# Designing a minibinder for a Chloroflexota dTTP/UTP pyrophosphatase

The target, a dTTP/UTP pyrophosphatase from Chloroflexota: MSTDTKTHSVVLVLASKSRRRLSIIRNAWPYSFVIKPSTTIEDTPNINETVQAYTSRIALDKIKIISKYKSPQRFFVSADTAVYVDDSILLKPSSDSDALMMLEKLRNKEHIVSTSVSINSVLLDEPIVVNTTTKVRFNNYSFHEMKNYIAACAPLDKSGGYAIQDKKFNFVSKITGCYLNVVGLPMCSLTQQIGKISPDVAKRIKLLSCTACKTNPCNMAENTMEVK

The starting minibinder: MKIEIIKELEDGKVFFGKELESGDIFAYFKDTDKPMFIGLSDDFNLSDPEDLEEFMKAFGMSEKVLKEFIKFLKEEFPERVKKIL

In silico complex, binder last:
């Protein structure tokens, strides 16, 4: 019983249902963590809202709901991810037909993946919000390939109608920026922000190996581990 | 964090209980070296079976352990179950 007290002294509270984000945290976070999904209905984008502003607003909304019971050992974390192409923000598809239309919009084009992360703690006066964008270019896949992917993977819970880690997903020709941002949780950015609150906690976070990430935080590469 | 353990399963490998400060409901898996599952907030929607199943799969609950968790919720936190389900 005493050993459980030490492992529970620092806790990350993840306001997300995403299995992808959970998998990232299970691999990188060295302490106890909690899944405490928000039941907030996610608003649609406002008319002139950028994709960065949109994901930031949704991430903040998620974190404000769950932050009521704060302690110095709790880091509340939320995230929101959206896809931007041709002046359109793509959210979760409403149907297989909608997913097909989204994959058609993305075909043979570059798009932006925007993930905002919000962090709250009793050590902060206000939640932190940080946005990360990644450019992703898709190849010229066929209509048949789109239908096969939708049938095999059912990507209706994923913004833009795709998850880059799906085993049958081979539509990417180029990624410029953070790969984990496309997955849904830019761990280098999260670690950097936690470091401003608690340097000792940040030092223990196990950064994942990411050869595609050429922005700041991967300078800690010698301590990185491969994503499993 | 202070934990009240209310129920034990799987020969002392799975525990259900409550975190005393927050009132969060939890399930704890002793044989893992990292994840601690700490419960359901007041606003978690247990009325949608797909949400509950996906949530529990994320923590590696077997179907047997999930059934026991739902039973535990009904026995120990009936107001949350009535309110949500």
């Amino acid at each position: 019983m005493s050993t459980d007290t030490k492992t529970h002294s620092v806790v990350l509270v993840l306001a997300s249902k995403s299995r992808r984000r959970l998998s990232i945290i299970r691999n990188a976070w060295p302490y106890s963590f909690v899944i405490k999904p928000s039941t907030t209905i996610e608003d649609t984008p406002n008319i002139n809202e950028t994709v960065q502003a949109y994901t930031s607003r949704i991430a903040l909304d998620k974190i404000k709901i769950i932050s009521k019971y704060k302690s110095p050992q709790r880091f509340f974390v939320s995230a929101d991810t959206a896809v931007y192409v041709d002046d359109s923000i793509l959210l979760k598809p409403s149907s297989d037909s909608d997913a097909l239309m989204m994959l058609e919009k993305l075909r043979n084009k570059e798009h932006i993946v925007s993930t905002s992360v919000s962090i709250n703690s009793v050590l902060l006066d206000e939640p932190i919000v940080v946005n990360t964008t990644t450019k992703v270019r898709f190849n010229n896949y066929s209509f048949h390939e789109m239908k096969n992917y939708i049938a095999a993977c059912a990507p209706l819970d994923k913004s833009g109608g795709y998850a880059i880690q799906d085993k049958k997903f081979n539509f990417v020709s180029k990624i410029t920026g953070c790969y984990l941002n496309v997955v849904g949780l830019p761990m280098c950015s999260l670690t950097q922000q936690i470091g401003k609150i608690s340097p000792d906690v940040a030092k223990r976070i196990k950064l994942l190996s990411c050869t595609a990430c050429k922005t700041n935080p991967c300078n800690m590469a010698e301590n990185t581990m491969e994503v499993k | 964090m202070k934990i009240e353990i209310i129920k034990e399963l799987e020969d002392g490998k799975v525990f259900f209980g409550k975190e005393l400060e927050s009132g969060d409901i939890f399930a704890y898996f002793k044989d893992t070296d990292k994840p601690m599952f700490i419960g359901l907030s007041d606003d978690f929607n247990l009325s949608d079976p797909e949400d509950l199943e996906e949530f529990m799969k994320a923590f590696g609950m077997s179907e047997k352990v999930l059934k026991e968790f739902i039973k535990f919720l009904k026995e120990e936190f009936p107001e949350r179950v009535k309110k949500i389900l």

All structures and effects on binding described here were predicted by computer, and none was measured.

## 1. D43→Y

The first variant placed a tyrosine in a binder loop, where the backbone of D43 had hydrogen-bonded to the target's T39. The change was predicted to be harmful. The model could not settle on a placement for the binder, so there were no reliable new contacts to read. An aromatic ring may suit this loop less well than a short, charged side chain.

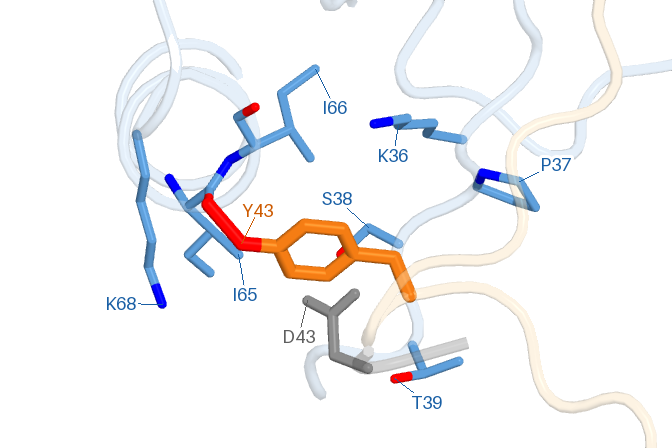
D43→Y near target K36, P37, S38 and T39, with the old side chain in gray, the new one in orange and target residues in blue. These views use one predicted model apiece and draw its polar contacts as dashes; the description keeps to bonds found in a majority of the models.

## 2. D43→I

The same aspartate, with its backbone bond to target T39, became isoleucine. This variant came out behind the starting design in the prediction, and its position on the target was again uncertain. Since the original bond used the backbone, the aspartate side chain may have helped indirectly, by shaping the loop. The starting design remained the current lead.

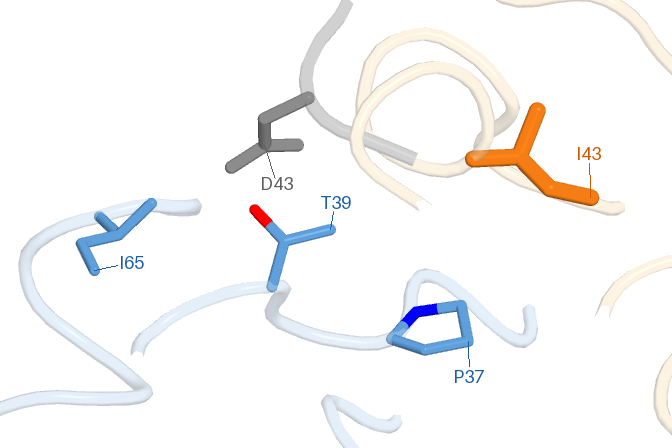
D43→I, laid onto the earlier design's pose, with target P37, T39 and I65.

## 3. M36→G

M36, in the binder's fourth strand, only grazed the target's F33. Removing its side chain was predicted to be harmless, though no real help either. The glycine brushed target S32 and F33, while the binder's N-terminus lost its contact with target H8 and picked up others at D4, T5 and K6. The methionine apparently contributed little in this setting, and the change was not kept.

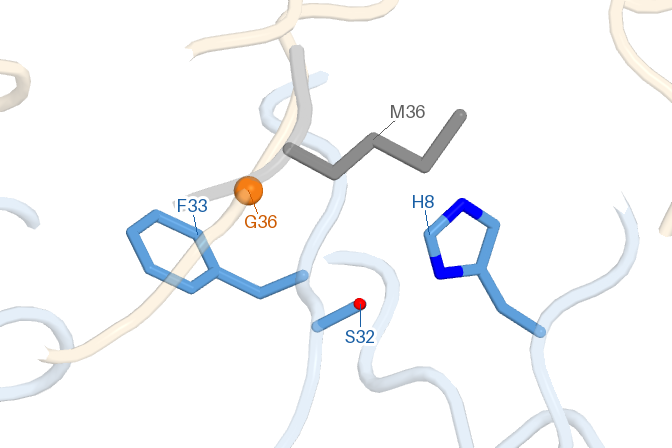
M36→G with target H8, S32 and F33.

## 4. G39→L

Further along that strand, G39 made only glancing contact with the target's I35. With leucine in its place, the modelled interface improved, and this variant became the current lead.

L39 rested against target V34 and K36 and formed a backbone hydrogen bond with I35. Binder P35 gained a backbone bond to target F33, and binder L40 and A58 reached target P37 and R19, respectively, although binder E19 lost its salt bridge to target R74. Glycine is flexible and tends to weaken β-strands, so leucine probably steadied the pairing between binder and target strands while also covering nonpolar surface.

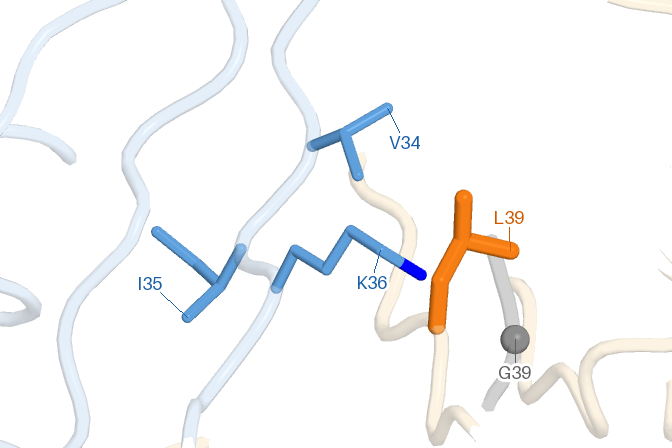
G39→L with target V34, I35 and K36.

## 5. M36→G with L39 in place

In the new lead, binder M36 lay against both R26 and F33 of the target. Changing it to glycine here was predicted to destabilize the complex. Only a faint contact with F33 remained, binder P35 lost its backbone bond to that residue, and binder L39 slipped off target K36. Binder K34 also came close to the like-charged target K206. The methionine seems to have had more of a job in this background, so it stayed.

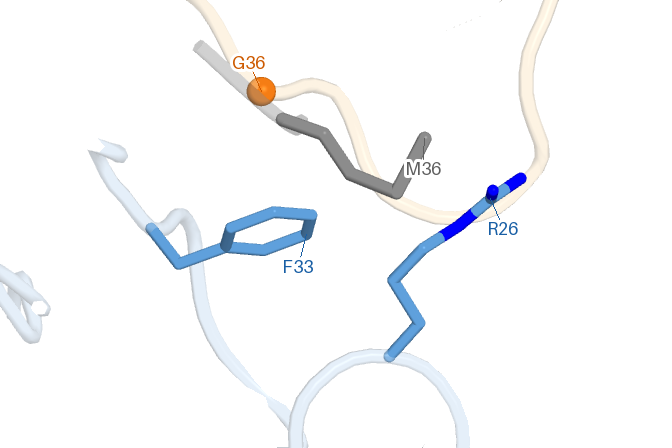
M36→G with target R26 and F33.

## 6. D51→E

D51, in the binder's first helix, formed a salt bridge with the target's K17. Lengthening it to glutamate left the predicted binding about where it was. E51 kept the bridge. Elsewhere, binder E19 regained its bridge to target R74, while binder M36 and F59 lost contact with target R26. Either acid could evidently reach the flexible lysine, and the lead kept D51.

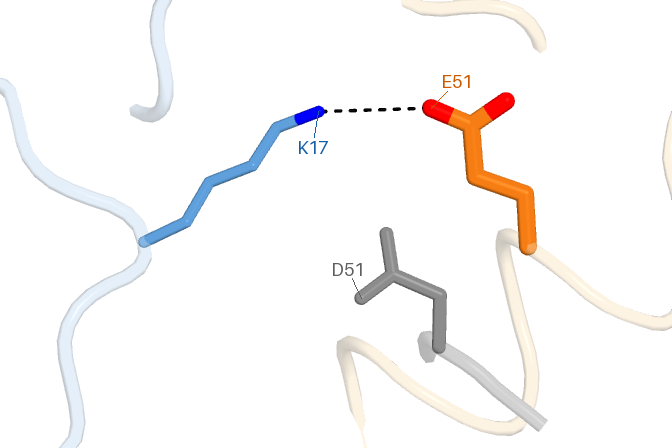
D51→E with target K17.

## 7. F37→Q

Binder F37 sat in the middle of the strand pairing, its backbone hydrogen-bonded to target F33 and I35 and its ring against target H8 and V34. A glutamine here came out behind the current lead in the prediction.

Q37 preserved those backbone bonds and still touched V34, but the H8 contact disappeared, as did the bond from binder P35 to target F33. A long polar side chain may be a poor neighbour for the nonpolar valine.

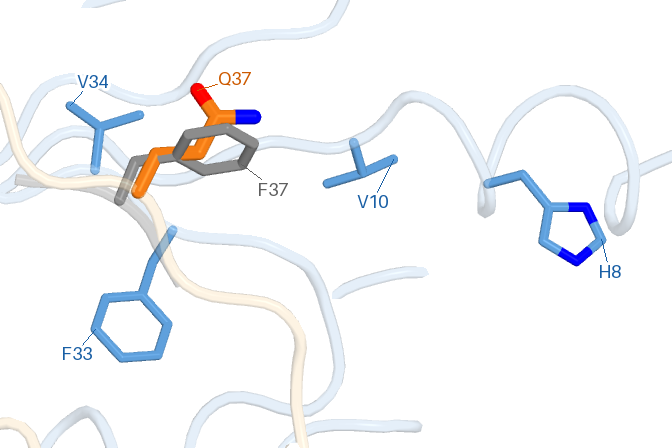
F37→Q with target H8, V10, F33 and V34.

## 8. F37→A

The next variant cut the same phenylalanine back to alanine, removing the ring that had touched target H8 and V34. This was predicted to stabilize the complex, and A37 was carried forward.

The alanine retained just the backbone bonds to target F33 and I35. Fewer contacts thus gave a better prediction. One plausible reading is that this position works through its backbone, and that a small side chain lets the strands settle together more comfortably than phenylalanine or glutamine does.

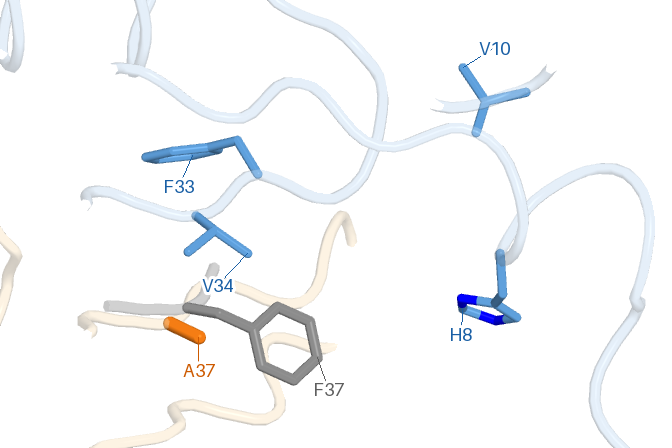
F37→A with target H8, V10, F33 and V34.

## 9. K34→Y

From the loop preceding that strand, binder K34 hydrogen-bonded to the backbone of target R26 and W29 and leaned against Y31. When it became tyrosine, the modelled interface deteriorated sharply.

Y34 lost all of those interactions and touched only target P30. Backbone carbonyls at the end of a helix, where target R26 sits, make good partners for a flexible, positively charged hydrogen-bond donor. A rigid, neutral ring probably could not fill that role. The lysine stayed.

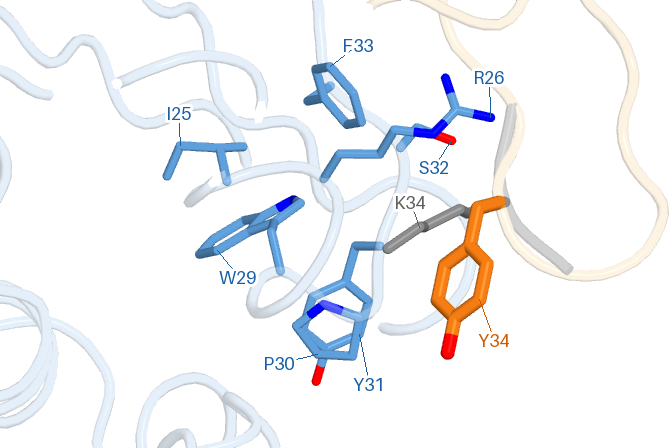
K34→Y with target residues I25, R26 and W29 through F33.

## 10. D24→E

D24, in the binder's third strand, made a salt bridge with the target's K36. Swapping it for glutamate was predicted to be harmful, and the change was dropped. E24 still formed the bridge, so the contacts do not explain the result. The longer side chain may simply have fitted less comfortably.

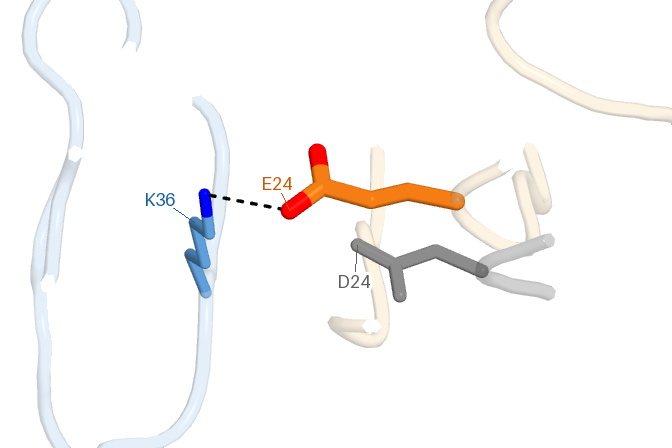
D24→E with target K36.

## 11. F44→A

The binder's F44 reached out from a loop to lie against target P37. Trimming it to alanine was predicted to destabilize the complex. A44 made no lasting contact with the target. Aromatic rings stack well against proline, and a methyl group was probably too short to substitute, so the lead kept F44.

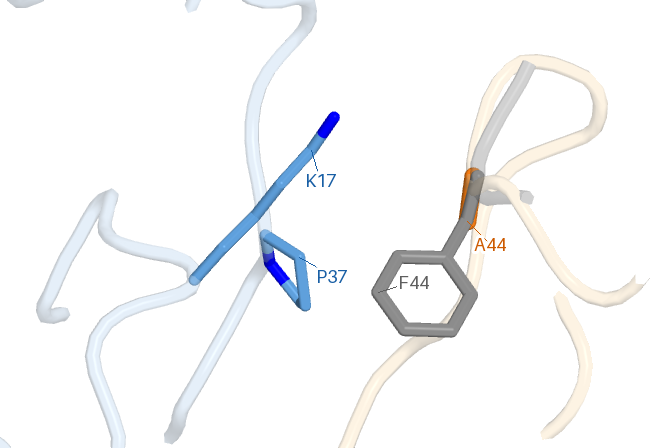
F44→A with target K17 and P37.

## 12. K34→R, I38→L and L46→Y

This variant combined three changes. Binder K34 had bonded to the backbone of target R26 and W29 and touched Y31, I38 in the fourth strand had rested on target I35, and L46 in a loop had no consistent partner on the target. Together they came out ahead in the prediction, and all three entered the current lead.

R34 kept a hydrogen bond to the R26 backbone and lay against target Y31 and S32. L38 touched target P37 as well as I35, while Y46 stayed away from the target. Arginine preserves a long, positive donor, and leucine may cover the nonpolar patch more fully, but none of the changes was tested alone, so the gain cannot be assigned to any one.

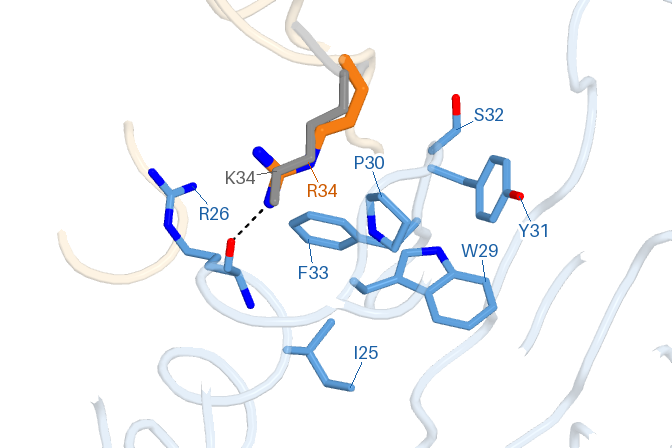
K34→R with target residues I25, R26 and W29 through F33.

## 13. M36→G with A37, R34, L38 and Y46 also in place

By now, binder M36 touched only F33 of the target. In this setting, replacing it with glycine was predicted to be helpful, and the variant took over as the current lead.

G36 itself hardly met F33, but the binder's first helix made new contacts: F59 with target F33, the K57 backbone with target R26, and D51 through a restored salt bridge with target K17. In exchange, binder R34, L38 and A58 lost their respective contacts with target Y31, P37 and R19.

Removing the methionine may have made room for the helix to reach F33. The same change had been neutral in the starting design and unfavorable when M36 also touched R26, so its predicted value depended on the surrounding sequence.

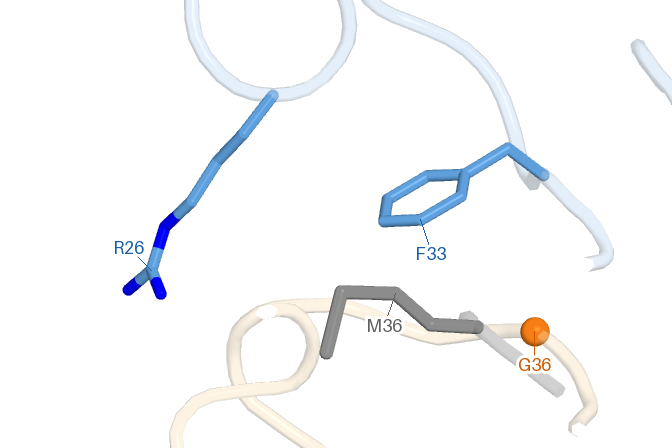
M36→G with target R26 and F33.

## 14. P35→A

Binder P35, just ahead of the fourth strand, lightly touched target S32 and F33. Changing it to alanine was predicted to be very harmful, and the proline was retained.

A35 did form backbone hydrogen bonds with both target residues, and binder F29, R34 and F55 gained contacts. However, binder L39 left target V34, and the helix lost its links from D51 to target K17 and from K57 to target R26. Proline restricts the backbone, and next to the flexible G36 that stiffness may have mattered more than additional bonds.

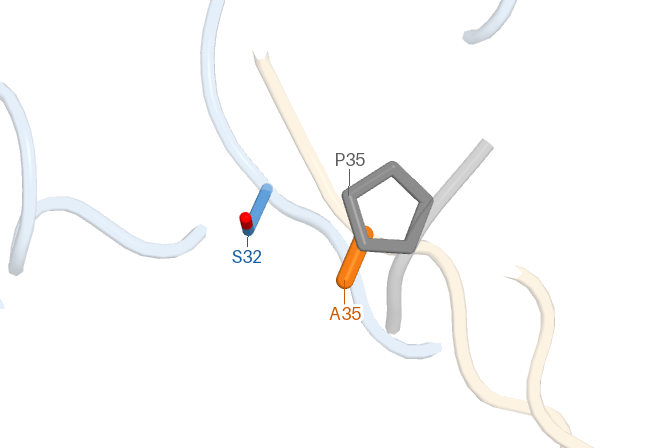
P35→A with target S32.

## 15. A37→L

Binder A37, which met the target through backbone bonds to F33 and I35, was enlarged to leucine. The variant fell far behind the current lead in the prediction and was not kept.

L37 preserved those bonds and added contact with target V34. The helix contacts shifted, however: binder D51 and K57 lost their links to target K17 and R26, while binder F55 and F59 picked up target R19 and R26. Phenylalanine, glutamine and leucine all touched V34, and all fared worse than alanine, which suggests that bulk here disturbs the wider fit.

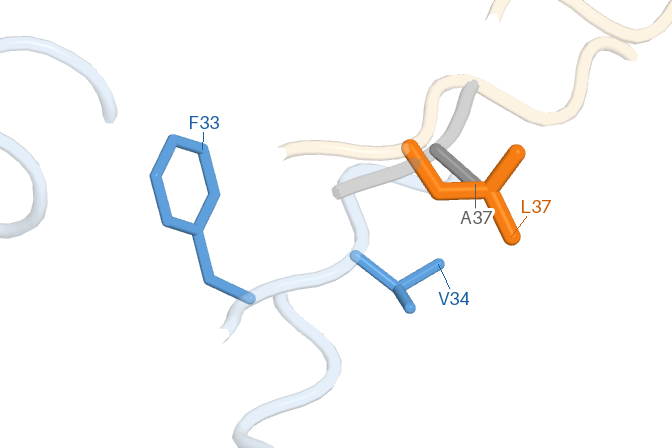
A37→L with target F33 and V34.

## The final design

The best design was variant 13, carrying K34→R, M36→G, F37→A, I38→L, G39→L and L46→Y. It came out far ahead of the start in the prediction, with a confidently modelled interface.

Its sequence: MKIEIIKELEDGKVFFGKELESGDIFAYFKDTDRPGALLLSDDFNYSDPEDLEEFMKAFGMSEKVLKEFIKFLKEEFPERVKKIL

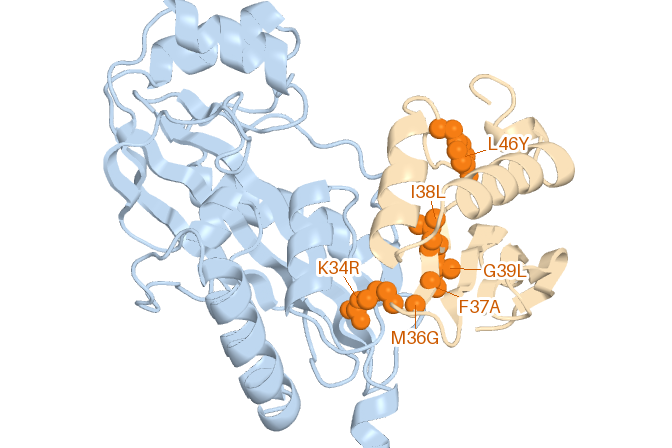
The final complex, with the target in pale blue, the binder in pale orange and side chains that differ from the start as orange spheres.

## What this target wants

The predictions favor a binder that pairs a strand with the target's F33–K36 strand, using the backbone of binder positions 37 and 39. Position 37 did best as a small alanine, and position 39 as a leucine covering target V34 and K36. Around this pairing, nonpolar side chains carried the interface: binder L38, F55 and F59 on target I35, F59 also on F33, and L40, F44 and F55 on P37.

At the edges, the predictions favor lysine or arginine at binder position 34 to reach the target backbone at R26 or W29, aspartate at 24 for target K36, either acid at 51 for target K17, and aspartate at 43 beside target T39. Proline was preferred at 35, while glycine at 36 helped only once the other changes were in place.

The changes to avoid, by these predictions, are bulk at 37, tyrosine at 34, large hydrophobic residues at 43, a longer acid at 24, and loss of the rings at 35 and 44.